Designing a minibinder for acyl carrier protein

How does a small helical protein recognize a surface that is both greasy and acidic? This site on acyl carrier protein sets exposed hydrophobic side chains beside aspartates and glutamates, so a binder has to cover nonpolar surface without burying charges that have no partner.

Target sequence: MNKDKAYWSEIIRTLVAKEMRVEPQTLDPQKKFTSYGLDSIVALSVSGDLEDLTQLELEPTLLWDYPTINALAEYIVSQLEQGVAS

Starting binder, 77 residues: PFPPADIRRQLRALTNAQLRELRRGLRRNEQRSQRKLAATGDGERAERRRARIRLLQDVLRMIVMTLRYNAAVPRNQ

Structure prediction before any mutation:
Amino acid sequence: MNKDKAYWSEIIRTLVAKEMRVEPQTLDPQKKFTSYGLDSIVALSVSGDLEDLTQLELEPTLLWDYPTINALAEYIVSQLEQGVAS
Amino acid sequence: PFPPADIRRQLRALTNAQLRELRRGLRRNEQRSQRKLAATGDGERAERRRARIRLLQDVLRMIVMTLRYNAAVPRNQ
Repeated sequence: MNKDKAYWSEIIRTLVAKEMRVEPQTLDPQKKFTSYGLDSIVALSVSGDLEDLTQLELEPTLLWDYPTINALAEYIVSQLEQGVAS
Repeated sequence: PFPPADIRRQLRALTNAQLRELRRGLRRNEQRSQRKLAATGDGERAERRRARIRLLQDVLRMIVMTLRYNAAVPRNQ
């Protein structure tokens, strides 16, 4: 099973769309979450869901630290590869 | 990035149905975090989990207060 950047980008898009109550197609993976009106409640919910899915240690500020769908997906992949190799 | 005034403003923009849905999801996240903390030894990881749990509990408390305020003003919804 290839859980690459594209896989995680779609997961993140879906989670963010659910919490923001928009269609996933309206989220551009290269635009900052703040350009869609990201609020603290969405950020807290998405970071919690990602912790549950990945078992990684993720800060609640995650969506500001990695502020696009693509950047966050790259970070998740890198952290999972680091944990598996270790 | 979680100032209480911003969080309260964001919660006031939600309907009671949305507030109850959010409360349910955050309760689930808190319960999982509590279980993971119980399995974690002392250290930096445990402190980060405690900080996240504290944040979740604070937001859950604010949701309850918002629902109570909305109930005291019954003409809104």

Every structure here is a computed model of the target and binder together, and every binding outcome is predicted, not measured. The binder has an N-terminal loop and three helices that meet the target. Each design makes one substitution in the current lead, the best design up to that point, and is compared with it.

1. Q: K36, in binder helix 2, only grazes target Q55. What is the verdict on K to W at position 36? A: Beneficial, by prediction, and this design becomes the current lead. W36 rests against target E51, L56 and E57, and binder R49 now also lies against E57. The broad indole ring probably covers surface that the slender lysine leaves open.

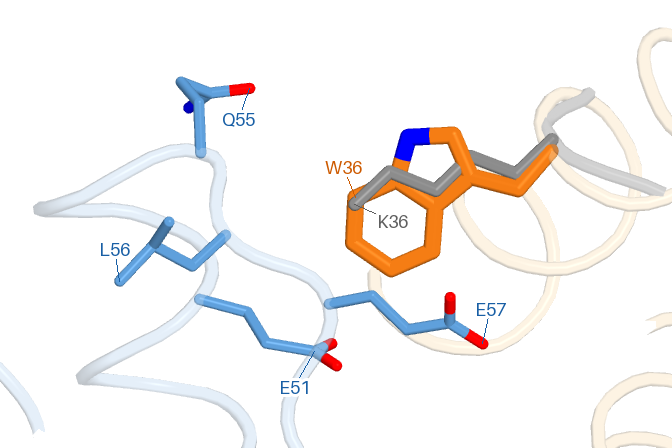
K to W at position 36 near target E51, Q55, L56 and E57, with the old binder overlaid on the new pose, the old side chain gray, the new one orange and target residues blue. Each close-up shows one of several predicted models, with close polar atoms joined by dashes; the discussion ignores those that don't recur across predictions.

2. Q: Q18, also in binder helix 2, makes slight contact with target R21. Does Q to E at position 18 strengthen, weaken or preserve binding? A: It preserves binding, by this estimate, so the lead keeps Q18. The glutamate meets R21 and forms a salt bridge, but the cost of shedding water from both charges may cancel their attraction.

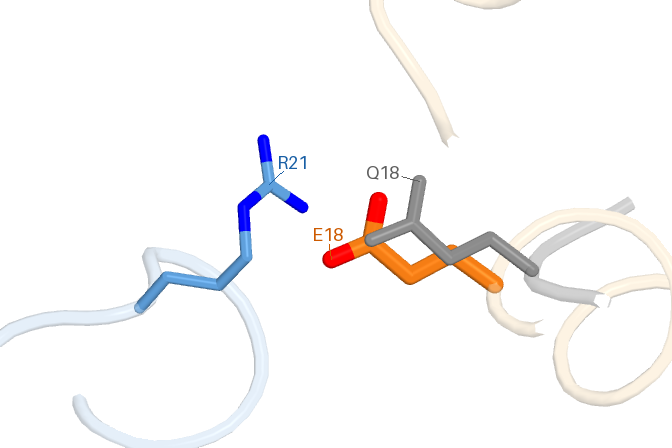
Q to E at position 18, beside target R21.

3. Q: R48, in binder helix 3, forms a salt bridge with target E59. How does R to L at position 48 look for binding? A: Unremarkable, with predicted binding about the same, and R48 stays. Leucine makes no lasting contact with the target, which suggests that this salt bridge contributes little overall.

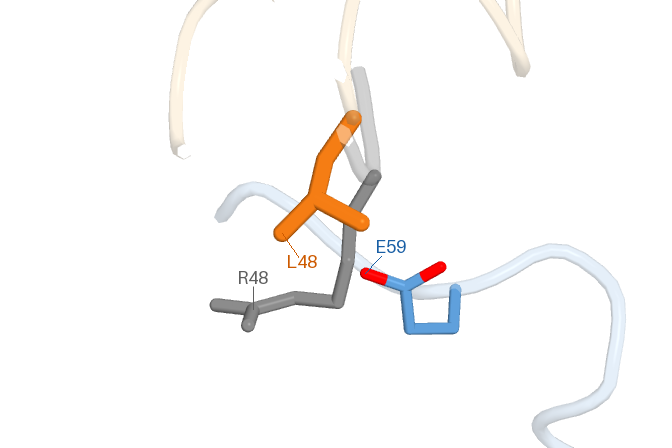
R to L at position 48, beside target E59.

4. Q: F2, in the binder's N-terminal loop, sits against target S40, L44, P60 and W64. Does F to S at position 2 give a stronger binder than the current lead, or a weaker one? A: A far weaker one, as modeled, so F2 stays. Serine finds no steady partner, and binder P1 loses its backbone hydrogen bond to target S40 and its contacts with T61 and W64. The phenyl ring likely anchors the tip of the loop on this largely nonpolar patch.

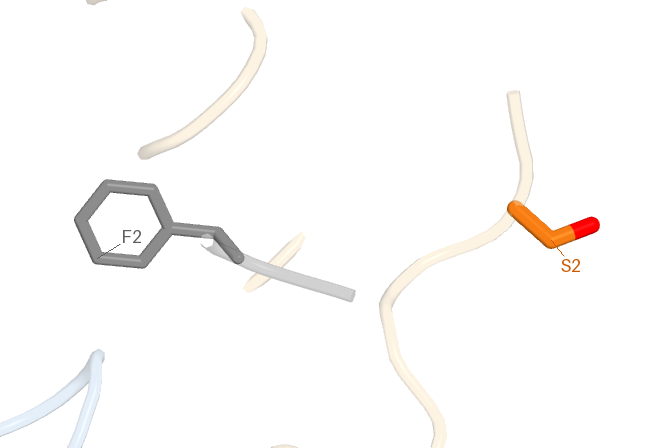
F to S at position 2, with the old binder overlaid on the new pose and no target residue near enough to draw.

5. Q: R49, in binder helix 3, lies against target E57 and forms a salt bridge with it. True or false: with R to Y at position 49, the design no longer binds as well as the current lead. A: True, it is predicted to bind far less well, and the substitution is dropped. Tyrosine still touches E57 but cannot pair with its charge. The contacts alone do not explain so large a loss; the rigid, bulky ring may fit poorly here.

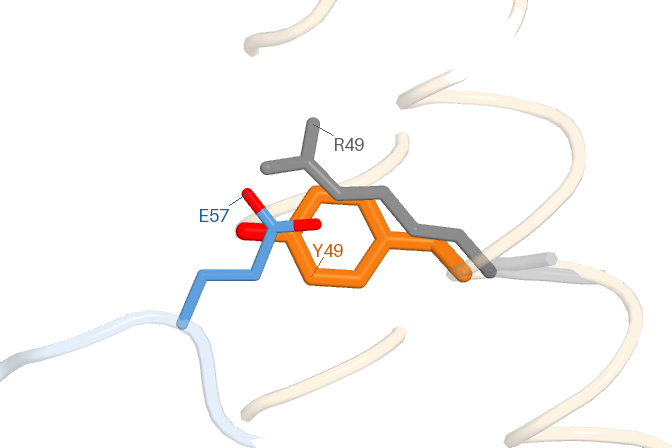
R to Y at position 49, beside target E57.

6. Q: R52, in binder helix 3, makes a salt bridge with target E51 and a hydrogen bond to the backbone of target L58. What is the expected outcome of R to F at position 52? A: Probably much diminished binding, so R52 stays. Phenylalanine settles against target L44 and P60, while binder L55 loses P60 and binder R49 takes over the bond to L58. The ring's nonpolar contacts apparently cannot replace arginine's polar ones.

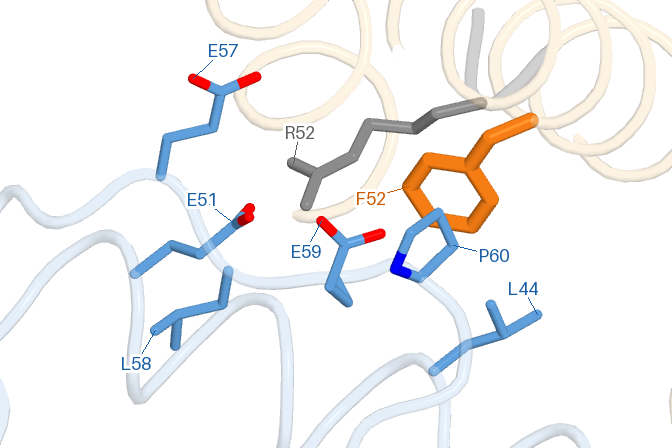
R to F at position 52, among target L44, E51, L58 and P60.

7. Q: Binder R52 still links target E51 and the L58 backbone in the current lead. What is the verdict on R to M at position 52? A: Strongly detrimental in the prediction, and the lead is unchanged. The variant cannot be placed reliably on the target, so its contacts are unknown. Methionine is long and flexible but uncharged, which suggests that reach alone is not enough.

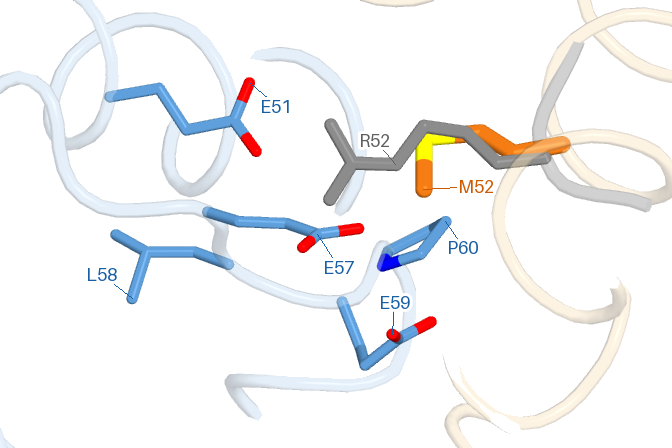
R to M at position 52, with the variant overlaid on the earlier design's pose near target E51, E57, L58, E59 and P60.

8. Q: R to G at position 52 removes the binder side chain that reaches target E51 and L58. What is your best estimate: does it strengthen, weaken or preserve binding? A: It weakens binding greatly, by this estimate, and is not kept. Glycine only brushes target P60. Binder R49 picks up E51 and the L58 backbone and binder L56 reaches P60, but P1 and F2 in the loop lose contacts. A neighboring arginine seems unable to stand in for R52, and glycine may also destabilize the helix.

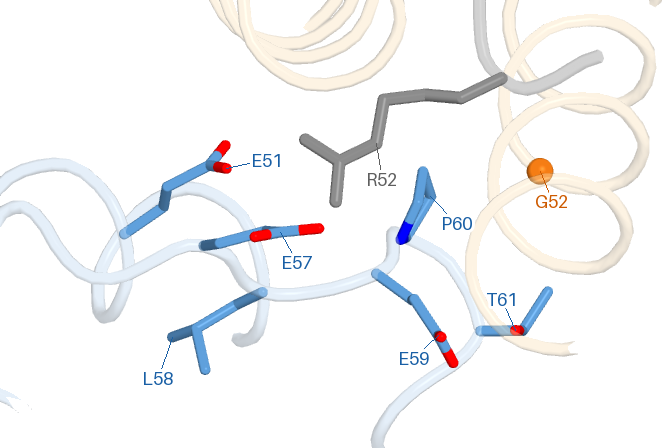
R to G at position 52, near target E51, L58, P60 and T61.

9. Q: Q10, in binder helix 1, contacts target D39, S40 and I41 and hydrogen bonds to the backbone of S40 and I41. How does Q to E at position 10 look for binding? A: Poor; computed binding deteriorates, and Q10 stays. Glutamate keeps those contacts and adds a hydrogen bond to S40, but it puts a negative charge close to D39. Binder P1 also loses its hold on the target. Repulsion probably outweighs the added bond.

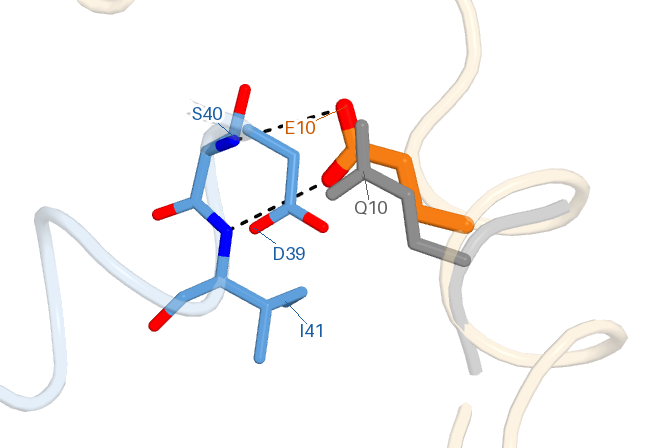
Q to E at position 10, beside target D39, S40 and I41.

10. Q: N29, in binder helix 2, lightly touches target L44, G48 and E51. Which better describes N to Y at position 29, a stronger binder or a weaker one? A: A stronger binder, by prediction, and it becomes the current lead. Y29 lies across target S47, G48, E51 and P60 and hydrogen bonds to the L58 backbone. Binder R52 gives up that bond, gaining contact with target E57 and a salt bridge with E59. Because G48 has no side chain, it plausibly leaves room for a flat ring against the target helix.

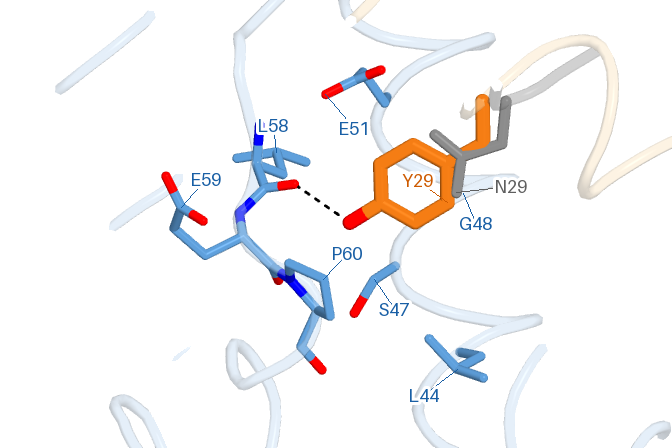
N to Y at position 29, among target L44, S47, G48, E51, L58 and P60.

11. Q: Binder Y29 now covers target S47, G48, E51 and P60 and bonds to the L58 backbone. True or false: Y to R at position 29 leaves the design binding less well than the current lead. A: True, in the model, so Y29 stays. Arginine forms a salt bridge with target E51 and hydrogen bonds to S47 and the L44 and L58 backbones. However, it misses P60, and binder P1 loses its bond to target S40. The ring's fit seems worth more here than extra polar bonds.

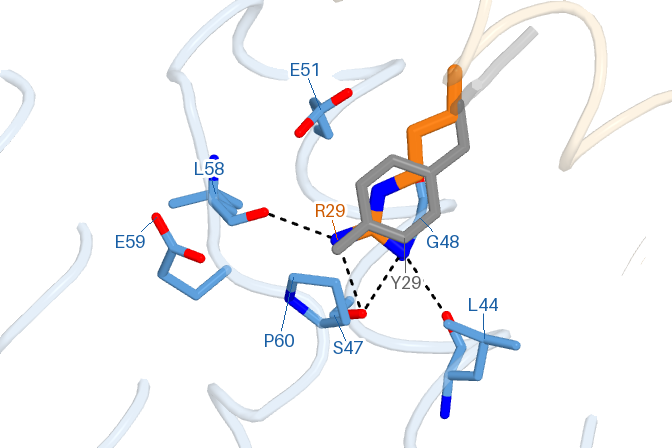
Y to R at position 29, among target L44, S47, G48, E51, L58 and P60.

12. Q: Binder F2 nestles among target S40, L44, P60 and W64. What is the expected outcome of F to I at position 2? A: Probably a large loss of binding, and F2 is retained. Isoleucine reaches only S40. Binder I7 and Q10 gain contacts nearby, but P1 loses its hydrogen bond and Y29 loses target P60. Being hydrophobic is apparently not enough, since the shorter, branched side chain does not span the patch.

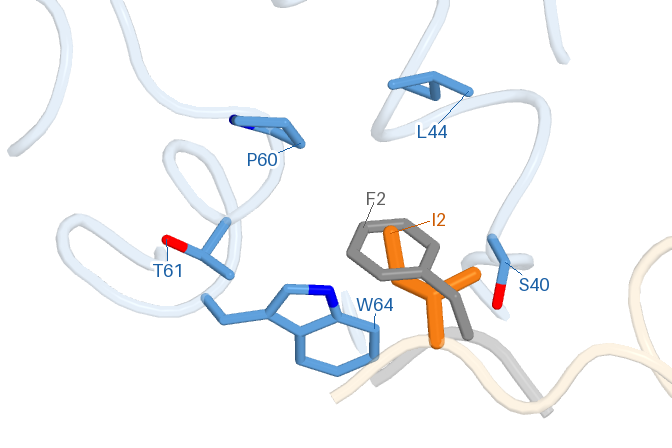
F to I at position 2, near target S40, L44, P60, T61 and W64.

13. Q: Binder Y29 stretches from target S47, G48 and E51 to P60 and the L58 backbone. What is the verdict on Y to L at position 29? A: Detrimental, as computed, so the lead stands. Leucine keeps only G48 and E51. Binder R52 regains the L58 bond but loses its salt bridges to target E57 and E59. With no hydroxyl and less reach, leucine likely cannot connect the target's helix and loop as tyrosine does.

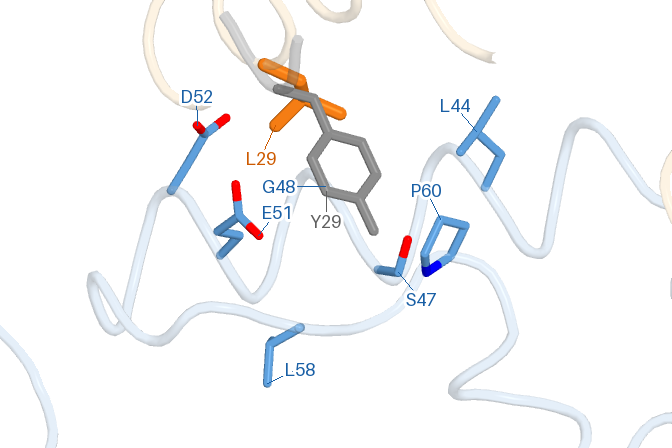
Y to L at position 29, near target S47, G48, E51, L58 and P60.

14. Q: Binder R49 forms a salt bridge with target E57. Would you estimate that R to L at position 49 strengthens, weakens or preserves binding? A: It strengthens predicted binding, and this design becomes the current lead. L49 scarcely reaches E57, and binder R52 also lets go of it. Elsewhere, binder I7, Q10 and W36 gain contact with target I41, S40 and Q55, respectively. Leucine's own contacts do not explain the gain. It favors helices and is smaller than the tyrosine tried here in an earlier lead, so it may help the binder settle.

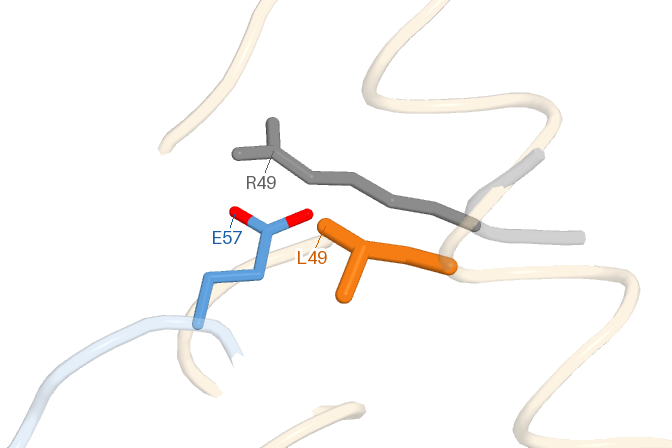
R to L at position 49, beside target E57.

15. Q: In this lead, binder Y29 contacts target L44, S47, G48, E51 and P60 and bonds to the L58 backbone. How does Y to S at position 29 look for binding? A: Very poor; modeled binding falls sharply, and Y29 stays. Serine just skims G48 and E51. Binder L49 gains contact with target E57, but P1 comes away from S40, T61 and W64. So small a side chain probably leaves a gap in the interface.

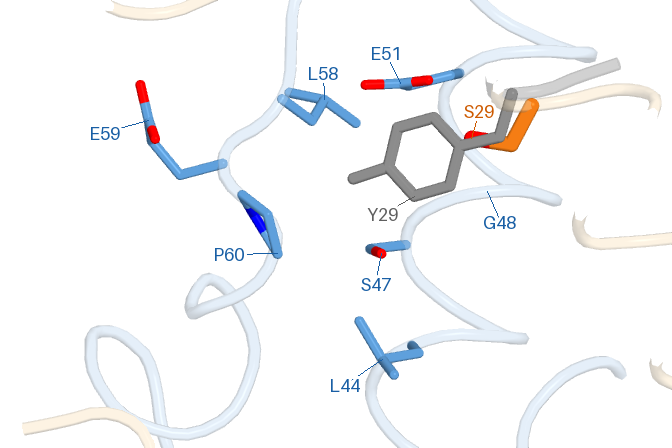
Y to S at position 29, near target L44, S47, G48, E51, L58 and P60.

16. Q: Binder R52 now pairs with target E51 and E59, bonds to the L58 backbone and rests on P60. Does R to Y at position 52 make a stronger binder or a weaker one? A: A much weaker one, by prediction, so R52 remains. The model gives no trustworthy placement from which to read contacts. Tyrosine can donate a hydrogen bond, but like the other replacements here it lacks the positive charge that these glutamates seem to require.

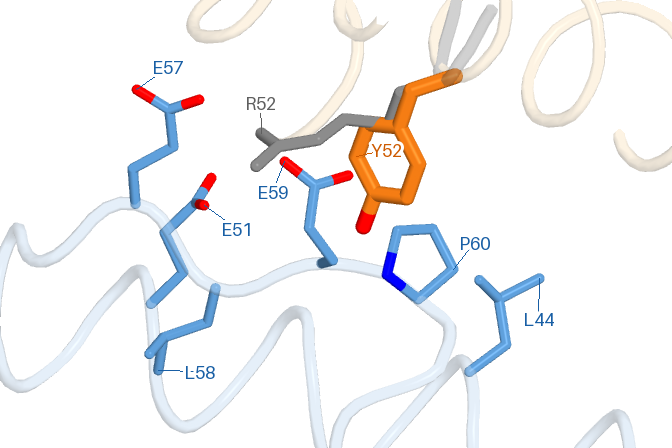
R to Y at position 52, with the variant overlaid on the earlier design's pose near target E51, L58, E59 and P60.

17. Q: V59, in binder helix 3, touches target L44. True or false: with V to W at position 59, the design falls short of the current lead. A: True, it is expected to bind less well, and V59 stays. Tryptophan reaches target S40 and I41 as well as L44, and binder Y29 gains a hydrogen bond to target S47. Binder L14 now meets I41, while I7 and L11 lose it. The large ring may disturb how helix 1 sits around I41.

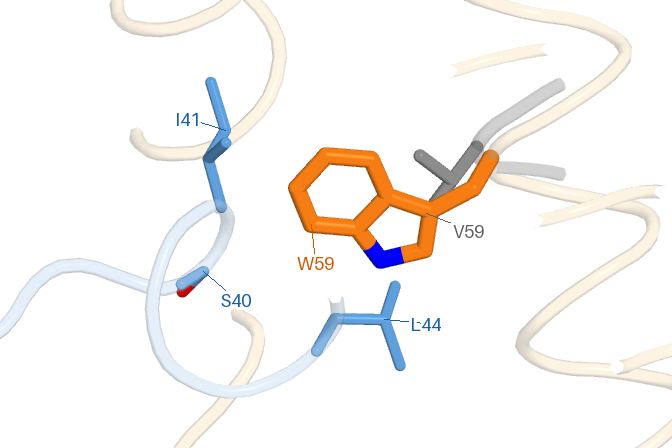
V to W at position 59, beside target S40, I41 and L44.

18. Q: The binder's L56, in helix 3, also leans on target L44. What is the expected outcome of L to Y at position 56? A: Probably unchanged binding, so the lead keeps leucine. Tyrosine holds the L44 contact. Binder R28 gains a salt bridge with target D49 and binder Y29 trades target S47 for S45, while binder I7 and Q10 lose some contact. These gains and losses may simply balance.

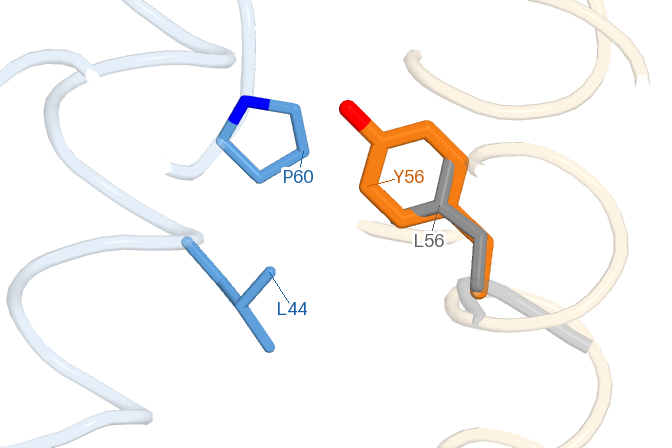
L to Y at position 56, near target L44 and P60.

The best design overall is design 14, which carries K to W at position 36, N to Y at position 29 and R to L at position 49. It is predicted to bind far better than the starting binder, and its interface is modeled with confidence.

Final sequence: PFPPADIRRQLRALTNAQLRELRRGLRRYEQRSQRWLAATGDGERAERLRARIRLLQDVLRMIVMTLRYNAAVPRNQ

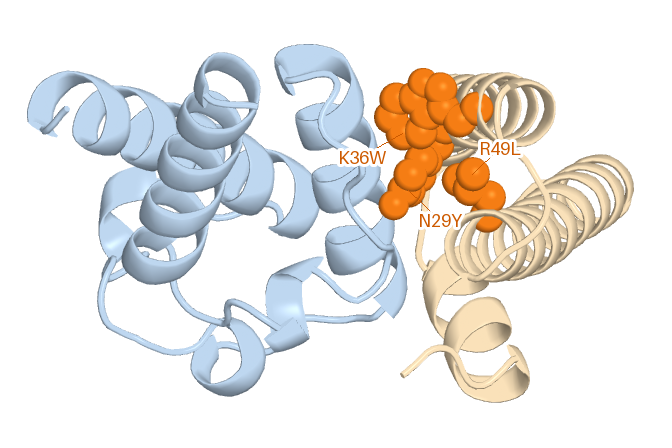
The whole final complex, with the target pale blue, the binder pale orange and the side chains that differ from the start as orange spheres.

What does this target want from a binder? The predictions favor aromatic rings where they can span its surface: F2 on target L44, P60 and W64, Y29 over target G48 with a hydrogen bond to the L58 backbone, and W36 against target E51, Q55, L56 and E57. They favor arginine at binder position 52, pairing with target E51 and E59, and neutral glutamine at position 10, bonding to the backbone beside target D39. Leucine is preferred at position 49. Aliphatic binder residues cover the target's I41 (I7, L11 and L22) and L44 (L26, L56 and V59), although most of these are not varied here.

The predictions argue against smaller side chains at binder positions 2 and 29, arginine at 29, an uncharged residue at 52, a negative charge at 10, and bulky rings at 49 or 59. They also give no general reward for salt bridges, since adding one at position 18 or removing one at 48 makes little difference. Despite the site's acidity, the models favor well-fitted rings around a precisely placed arginine over pairing every available charge.